Editing a nanobody against the UPF0178 protein HMPREF9488_02140

The target is the UPF0178 protein HMPREF9488_02140 from Bacillota, or possibly one domain of it: MRLLIDGDACPNKEEVKNLAQKYGIEMIVFADYAHLLEDDYYHVVHCEVGRDSVDMQIINQARPYDLVVTQDYGLASLLLGKQVKVIHVSGMIINIDNIDQLLMSRYISAKQRRAQKHLKGPSKRTLEIKNKFLNTLENLLENKDII

The starting nanobody, numbered sequentially along its chain, is: EVQLVESGGGLVQPGGSLRLSCAASGRTSSLLVMAWFRQAPGQEREFVAGIVVNSGSTLYADSVRGRFTNSRDNSKNTLYLQMNSLRAEDTAVYYCAAEDPLSYNSDDDGPNMAYWGQGTLVTVSS

Computed backbone of the complex, before any changes:
């Protein structure tokens, strides 16, 4: 199992790295050239500038039973078709049992989300969400043989 | 590039039924979701029903659940909306729409349908 990171979506890369090192997991970060990332542990795949080029590289390089961190349900749907494991940046595991509902929920709430943009700024990551994400990720990395 | 063409709109009495069709052509193999939206006069366009292309899973707006059935014929690349027990508030222009998985994929802004049809008018009136 390798850990593949959508570099545009994943906050907390240092904590993710620490977990990958703890469990001996190869870590690959996909980021466009506008992000100047280097590290002694994880490998950086530099993609052309543009959100879609990172997603395309992840899809092309992912293998069955890899684990991908992303916030994009469209990308997640394609990865699940390749037997790739997916965790959302919120700590939610994305799988065959929930992906369709996740995709469709975006359409039901789109009117509410548009109406609320004037009342709320961009979503912020709470400590609770961060802890859920890191705890769930750690459990997946610890149990890597149970794909 | 995908083209969507709706048909089947018309005038129907309250309690009646109508079946809308959406024929998809072009590069349809990459489509993730196909959906129906509607827009009544003076209102914002709203989601009606959606279907995940690969699995056939469907979701309905609460206002149409139990009355409308969304289905797809994969061999014909055609999306259907069977509308039963029609009410005056169902009067609207109905649009077929489709999402490509990589054309717009940020959950912060919500889904943006990559392709839209021209619409078909449904009028429910006695």
């Amino acid at each position: 199992m390798r850990l593949l990171i959508d570099g545009d979506a994943c906050p907390n890369k240092e904590e993710v790295k620490n977990l990958a090192q703890k469990y001996g997991i190869e870590m690959i970060v996909f980021a466009d050239y506008a992000h100047l990332l280097e590290d002694d542990y994880y490998h950086v795949v530099h993609c052309e500038v543009g959100r879609d080029s990172v997603d395309m590289q992840i899809i092309n390089q992912a293998r069955p039973y890899d684990l991908v961190v992303t916030q994009d349900y469209g990308l997640a749907s394609l990865l699940l078709g390749k037997q790739v494991k997916v965790i959302h940046v919120s700590g939610m595991i994305i799988n065959i049992d929930n992906i369709d509902q996740l995709l469709m929920s975006r359409y039901i709430s789109a009117k509410q989300r548009r109406a609320q943009k004037h009342l709320k700024g961009p979503s912020k990551r709470t400590l609770e969400i961060k802890n859920k994400f890191l705890n769930t990720l750690e459990n997946l990395l610890e149990n890597k043989d149970i794909i | 590039e995908v083209q969507l063409v709706e048909s089947g709109g018309g005038l129907v009495q309250p309690g009646g039924s109508l079946r809308l069709s959406c024929a998809a052509s072009g590069r349809t193999s990459s489509l993730l979701v196909m959906a129906w939206f509607r827009q009544a006069p003076g209102q914002e366009r709203e989601f009606v029903a959606g279907i995940v292309v690969n699995s056939g899973s469907t979701l309905y707006a609460d206002s149409v659940r139990g009355r409308f059935t969304n289905s797809r014929d994969n061999s014909k690349n055609t999306l259907y909306l069977q509308m039963n027990s029609l009410r005056a508030e169902d009067t609207a222009v109905y649009y077929c729409a489709a999402e490509d998985p990589l054309s717009y994929n940020s959950d912060d802004d919500g889904p943006n349908m990559a392709y839209w049809g021209q619409g078909t008018l449904v009028t429910v009136s006695s």

Every structure and outcome here is a computational prediction, with no assay behind it.

The first variant puts leucine in place of the binder's Val52 in CDR2, and aspartate in place of Leu102 and glycine in place of Asp108 in CDR3. Val52 rests against target Asp100 and Met104, Leu102 meets target Met56 and Leu78, and Asp108 grazes target Arg113. Set against the starting design, this variant is predicted to be a much weaker binder. It has no reliable placement. A charge facing methionine and leucine is a plausible cause, though no edit is isolated.

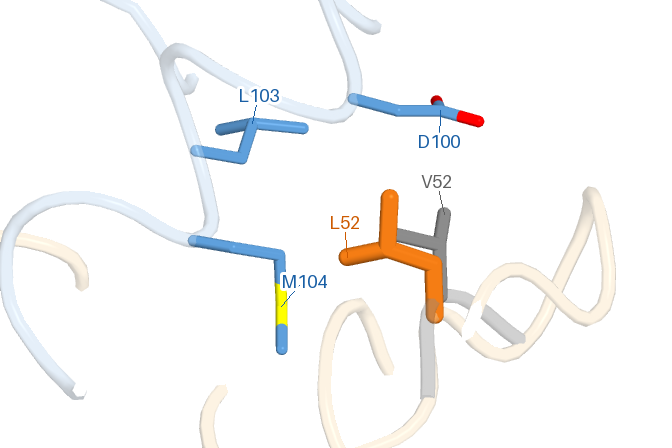
Leucine (orange) in place of Val52 (gray), with target Asp100, Leu103 and Met104 (blue). Dashes in these pictures mark polar contacts in a single prediction; the text follows the consensus of the predictions, so the two can differ.

The next variant has glutamate in place of Val33 in CDR1, isoleucine in place of Leu59 in CDR2 and tyrosine in place of Gly110 in CDR3. Val33 touches target Tyr107, Leu59 touches target Met104 and Ile108, and Gly110 brushes target Arg113. With these edits, the binder is expected to grip far worse. Its position is again uncertain; burying glutamate beside an aromatic ring may be costly.

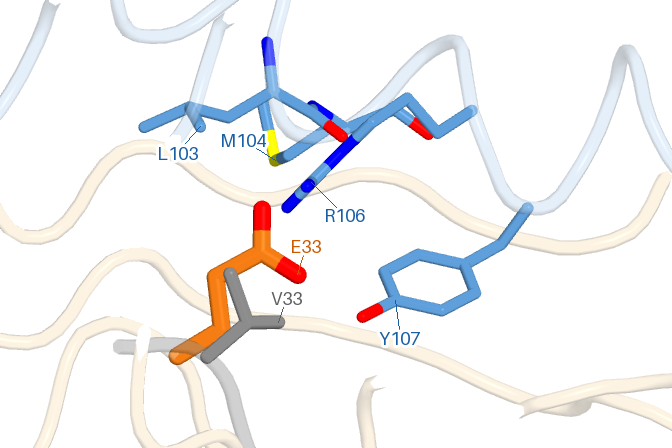
Glutamate in place of Val33, with target Leu103, Met104 and Tyr107.

Another variant takes isoleucine in place of Val33, aspartate in place of Ser106 and glycine in place of Asp107. Val33 lies against target Tyr107, Ser106 has no stable partner, and Asp107 touches target Tyr73 and makes a backbone hydrogen bond with target Arg113. In the prediction, these edits make a tighter binder, which becomes the working design. Ile33 keeps Tyr107 and reaches target Leu103 and Met104, while Asp106 and Gly107 hold no lasting contact. The binder resettles, its Tyr104 bonding to the backbone of target Arg106. Fuller hydrophobic packing may help, as may a more flexible CDR3.

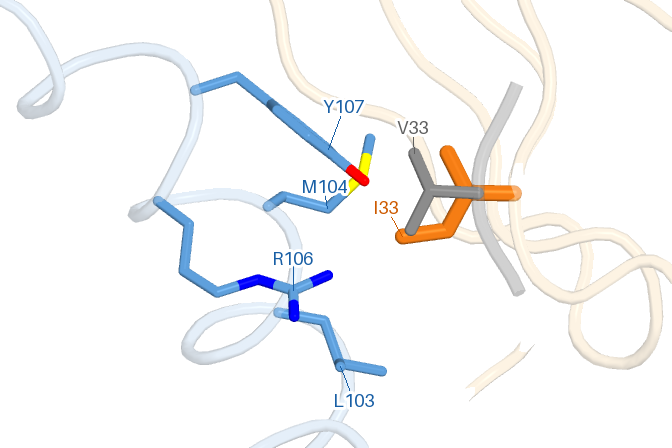
Isoleucine in place of Val33, with target Leu103, Met104 and Tyr107.

Next comes aspartate in place of Glu99, a CDR3 residue that forms a salt bridge with target Arg106 and a hydrogen bond with target Tyr107. The Asp99 form is predicted to grip about as tightly as the working design, and is not kept. The binder moves, and the shorter acid loses Tyr107 but retains the salt bridge, suggesting that the bond to Tyr107 is dispensable.

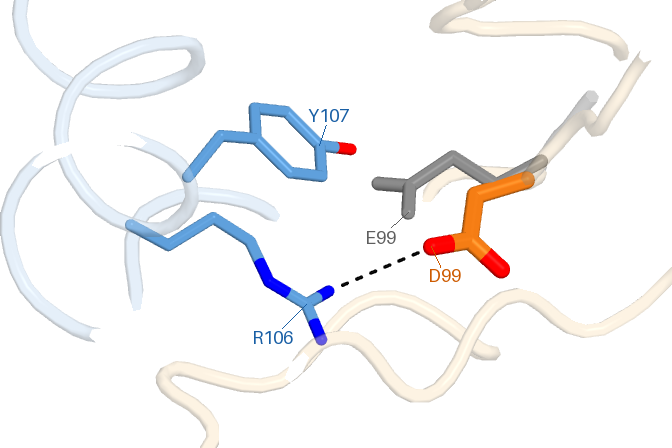
Aspartate in place of Glu99, with target Arg106 and Tyr107.

Three CDR3 edits follow: serine in place of Asn105, serine in place of Asp106 and phenylalanine in place of Met113. Only Met113 has a steady partner, target Tyr107. They yield a binder predicted to grip far less firmly. Phe113 still meets Tyr107 and Ser105 skims target Asp72, but the binder's Phe47 leaves target Ile108 and its Leu102 leaves target Asp55 and Leu75. A later variant tolerates those same losses, so the contacts explain little.

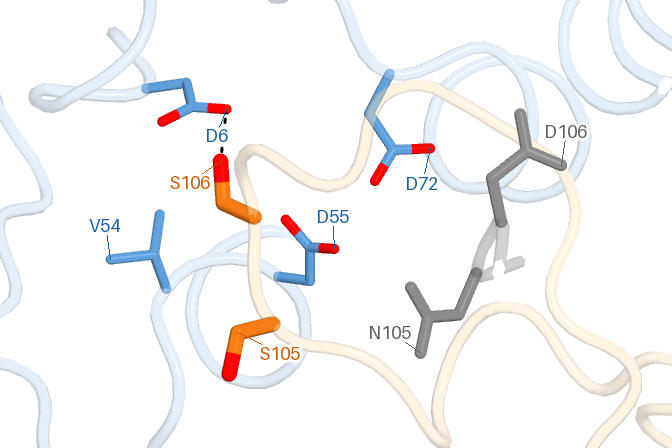
Serines in place of Asn105 and Asp106, the old binder overlaid on the new pose, with target Asp55 and Asp72.

The following variant places asparagine in place of Leu32 in CDR1, alanine in place of Ser103 and tryptophan in place of Gly110. Leu32 leans on target Leu103; the others have no regular partner. Our model suggests that these edits hinder recognition of the target. Trp110 gains target Tyr107, Ala110 and Arg114, but Asn32 only skims its surroundings. The new packing may not repay the loss of a leucine pairing.

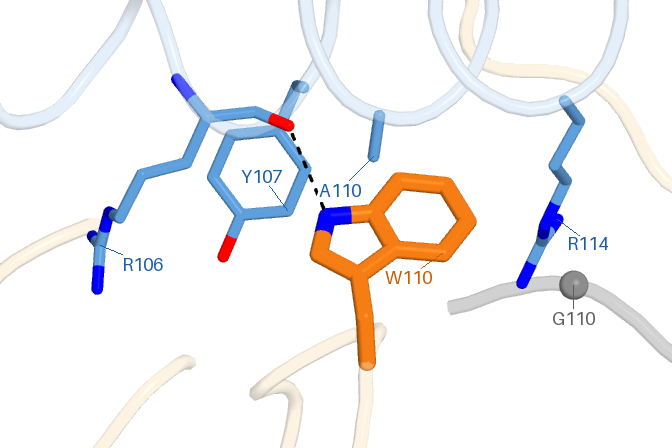
Tryptophan in place of Gly110, the old binder overlaid on the new pose, with target Tyr107, Ala110 and Arg114.

Now isoleucine goes in place of Tyr104, phenylalanine in place of Asp106 and isoleucine in place of Met113. Tyr104 lies along target Arg106 and Tyr107, bonding to the arginine's backbone; Asp106 is unengaged, and Met113 touches Tyr107. Set against the working design, this variant is a much weaker predicted binder. No dependable complex emerges, so the cause stays open, though branched isoleucine may fit Tyr107 less well than flexible methionine.

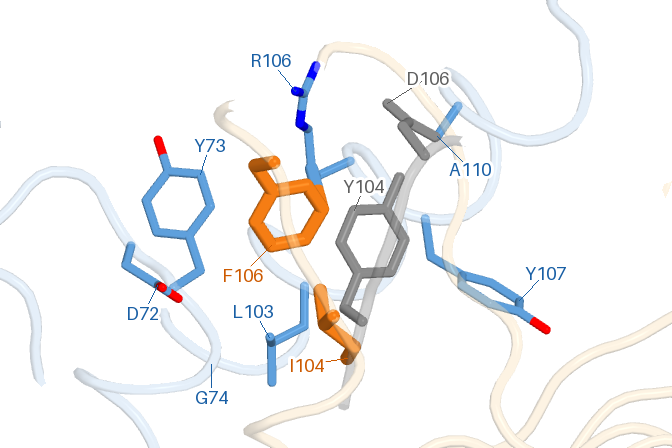
Isoleucine in place of Tyr104 and phenylalanine in place of Asp106, with target Tyr73, Arg106 and Tyr107.

The next edits are serine in place of Gly50 and glycine in place of Ser57, both in CDR2, and glycine in place of Asp108. Gly50 grazes target Met104, Ser57 hydrogen-bonds to target Asp100, and Asp108 has no fixed partner. With them, the binder is predicted to grip far worse. Ser50 reaches target Tyr107 as the binder shifts, but Gly57 lacks the hydroxyl that held Asp100, a likely contributor.

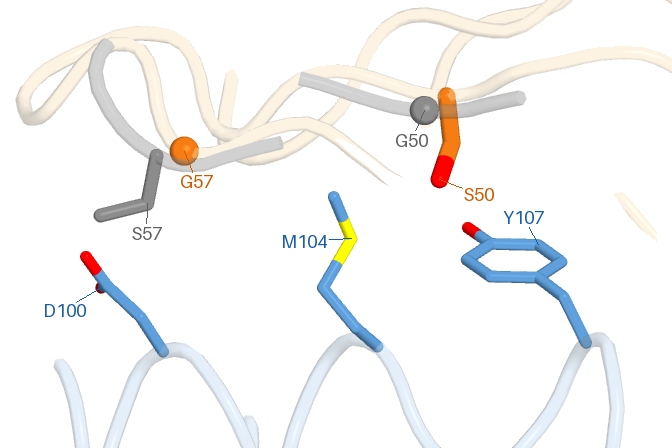
Serine in place of Gly50 and glycine in place of Ser57, with target Asp100, Met104 and Tyr107.

Another variant carries tyrosine in place of Gly50, valine in place of Leu102 and valine in place of Met113. Gly50 sits near target Met104, Leu102 contacts target Asp55, Leu75 and Leu78, and Met113 contacts target Tyr107. These edits likely make a far looser binder, according to the model. The placement is unreliable. Tyrosine may crowd position 50, and the valines may be too short to reach their partners.

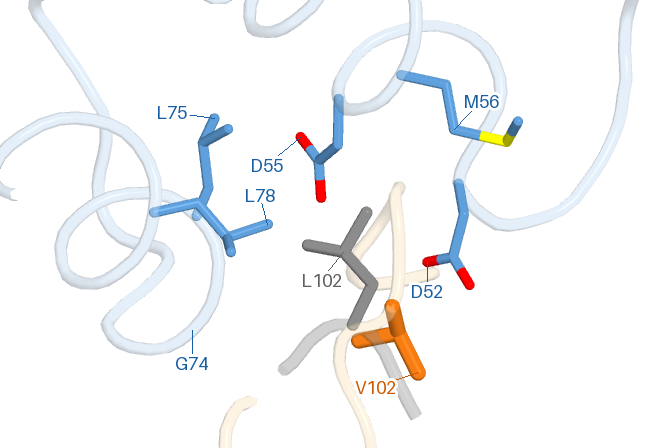
Valine in place of Leu102, overlaid on the earlier pose, with target Asp55, Leu75 and Leu78.

Then comes glutamine in place of Tyr104, whose partners are target Arg106 and Tyr107. The Gln104 form is expected to grip about as tightly, and the working design stays. The binder adjusts and glutamine finds no lasting contact. The ring thus appears optional, so its removal alone probably does not explain the earlier Ile104 variant.

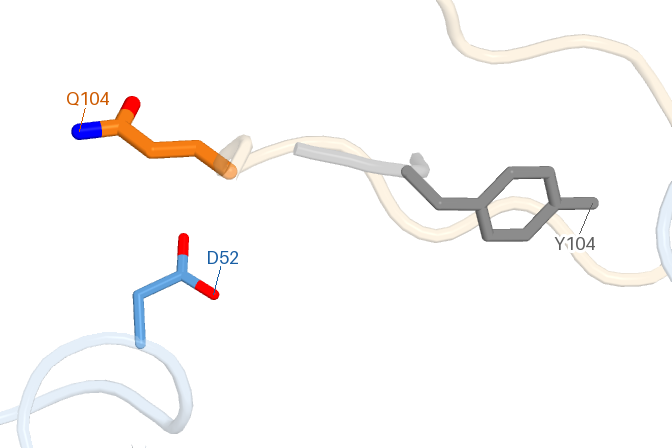
Glutamine in place of Tyr104, the old binder overlaid on the new pose, with target Asp52.

The next variant has alanine in place of Ser103, arginine in place of Asn105 and glycine in place of Asp106, all CDR3 residues without steady target contacts. This yields a binder computed to grip less firmly. Arg105 forms salt bridges with target Asp55 and Asp72, while the binder's Leu102 loses Asp55 and target Leu75. Exposed salt bridges compete with water and may not offset a disturbed loop.

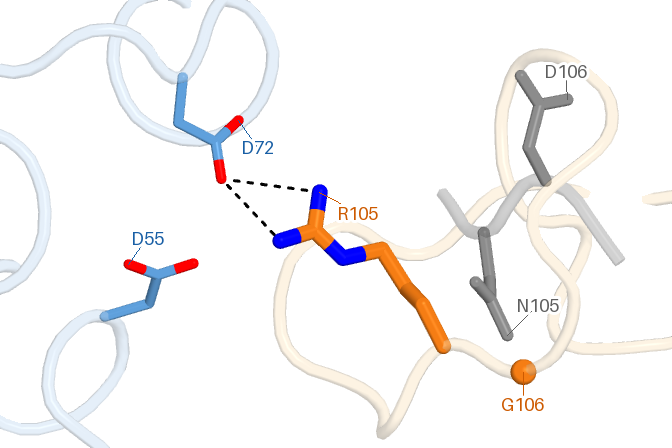
Arginine in place of Asn105 and glycine in place of Asp106, the old binder overlaid on the new pose, with target Asp55 and Asp72.

Glutamate now goes in place of Leu102, leucine in place of Tyr104 and glutamate in place of Gly110. Leu102 touches target Asp55, Leu75 and Leu78, Tyr104 touches target Arg106 and Tyr107, and Gly110 is unengaged. Our model suggests that these edits greatly hinder recognition. Neither glutamate finds a partner, Leu104 meets target Gly74, and the binder's Ile33 loses Tyr107. As with Asp102, an acid probably suits this largely nonpolar patch poorly.

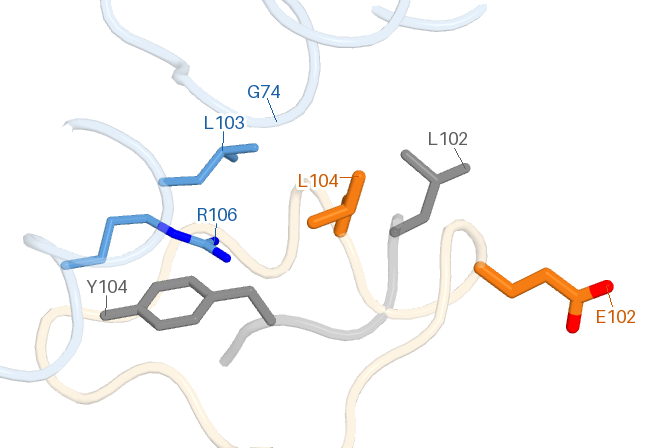
Glutamate in place of Leu102 and leucine in place of Tyr104, the old binder overlaid on the new pose, with target Gly74, Leu103 and Arg106.

The following variant uses valine in place of Ile33, tryptophan in place of Ser55 in CDR2 and serine in place of Asp108. Ile33 touches target Leu103, Met104 and Tyr107, Ser55 hydrogen-bonds to target Asp100, and Asp108 has no consistent partner. It is predicted to be a much weaker binder than the working design. The model cannot place it with confidence. The starting design accommodates valine, which casts more suspicion on bulky Trp55 or the loss of Asp108.

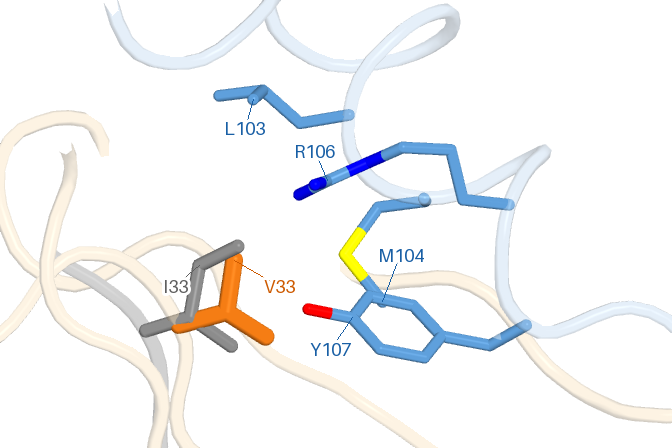
Valine in place of Ile33, with target Leu103, Met104 and Tyr107.

Next is threonine in place of Pro111, a CDR3 residue resting on target Tyr107. With Thr111, the binder is predicted to grip better, and it becomes the working design. Threonine makes no steady contact, but the binder's Tyr104 moves onto target Tyr73 and Gly74 and bonds to the backbone of target Leu103. Phe47 and Leu102 of the binder shed the same partners as in the Phe113 variant. Removing proline's constraint may let the loop settle, although Tyr104 moves similarly with Asp99 for no gain.

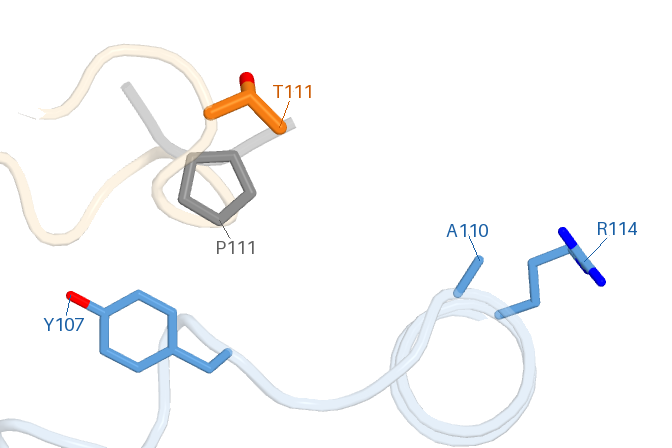
Threonine in place of Pro111, with target Tyr107, Ala110 and Arg114.

Another variant combines aspartate in place of Glu99, threonine in place of Asp100 and threonine in place of Ser103. Glu99 pairs with target Arg106, and the other two lack stable partners. These edits likely make a tighter binder, by prediction, and all enter the working design. Asp99 keeps the salt bridge and neither threonine engages the target, so contacts do not explain the gain. Asp99 alone was neutral earlier, hinting that the threonines, or the combination, favor a useful loop shape.

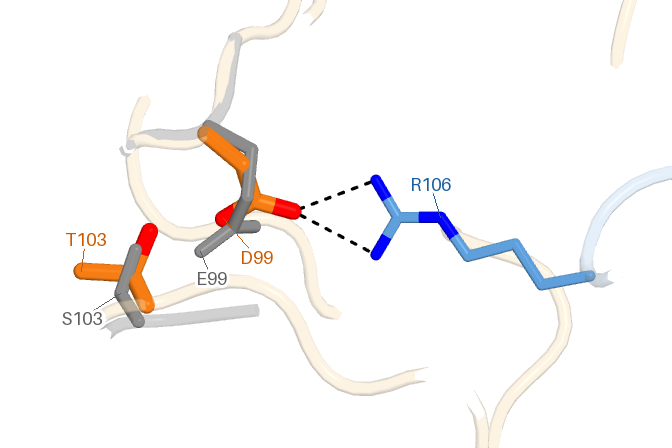
Aspartate in place of Glu99 and threonine in place of Ser103, with target Arg106.

The next variant has arginine in place of Ser57, tyrosine in place of Pro101 and phenylalanine in place of Met113. Ser57 hydrogen-bonds to target Asp100, Pro101 fits against target Gly74 and Leu78, and Met113 touches target Tyr107. This form is predicted to grip less tightly. Arg57 touches Asp100 without the hydrogen bond, Tyr101 keeps only Leu78, and Phe113 stays on Tyr107, which the binder's Ile33 and Phe37 lose. The larger side chains may prop the interface apart.

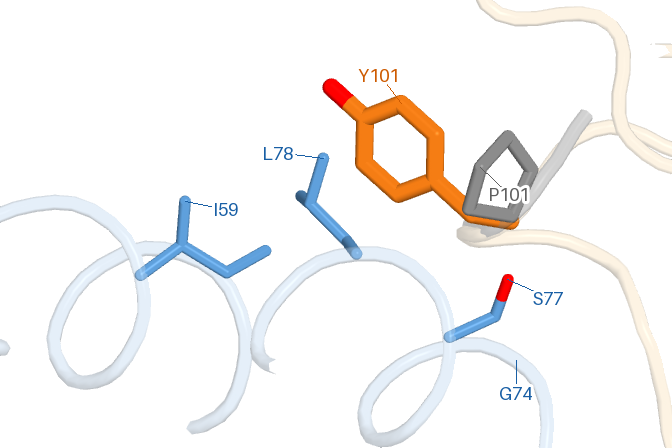
Tyrosine in place of Pro101, with target Gly74, Ser77 and Leu78.

The best design, predicted to bind far better than the start, carries Ile33, Asp99, Thr100, Thr103, Asp106, Gly107 and Thr111: EVQLVESGGGLVQPGGSLRLSCAASGRTSSLLIMAWFRQAPGQEREFVAGIVVNSGSTLYADSVRGRFTNSRDNSKNTLYLQMNSLRAEDTAVYYCAADTPLTYNDGDDGTNMAYWGQGTLVTVSS

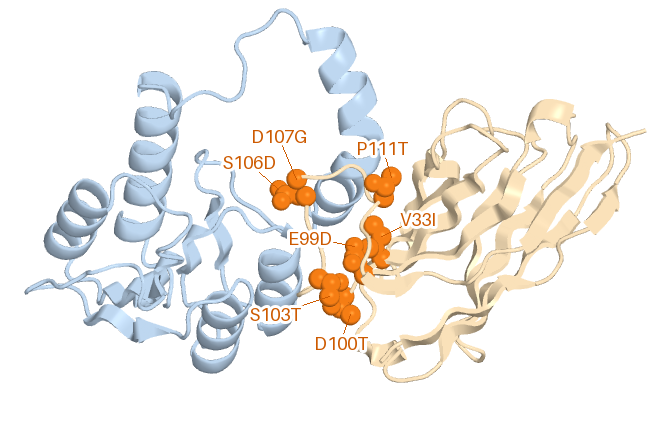
The final complex, with the target pale blue, the binder pale orange and the changed side chains as orange spheres.

The predictions favor a nonpolar cover for target Leu103, Met104, Tyr107 and Ile108, supplied by the binder's Leu32, Ile33, Phe37, Phe47, Val52, Leu59 and Met113. They also favor the binder's Pro101 and Leu102 over the patch formed by target Met56, Gly74 and Leu78. Around these, small hydroxyl side chains at binder positions 55 and 57 suit target Asp100, and an acid at 99 suits target Arg106. In the final model, the binder's Asp108 also pairs with Arg106, and its Asp62 with target Lys111. Threonine is preferred to proline at 111, while 104 accepts tyrosine or glutamine.

The predictions discourage acids at binder positions 33 and 102, bulk at 50, 55, 57 and 101, and replacing Asp108 or Met113, although each warning rests on combined edits. New contacts alone do not ensure a predicted gain, and CDR3 residues that scarcely reach the target can still matter.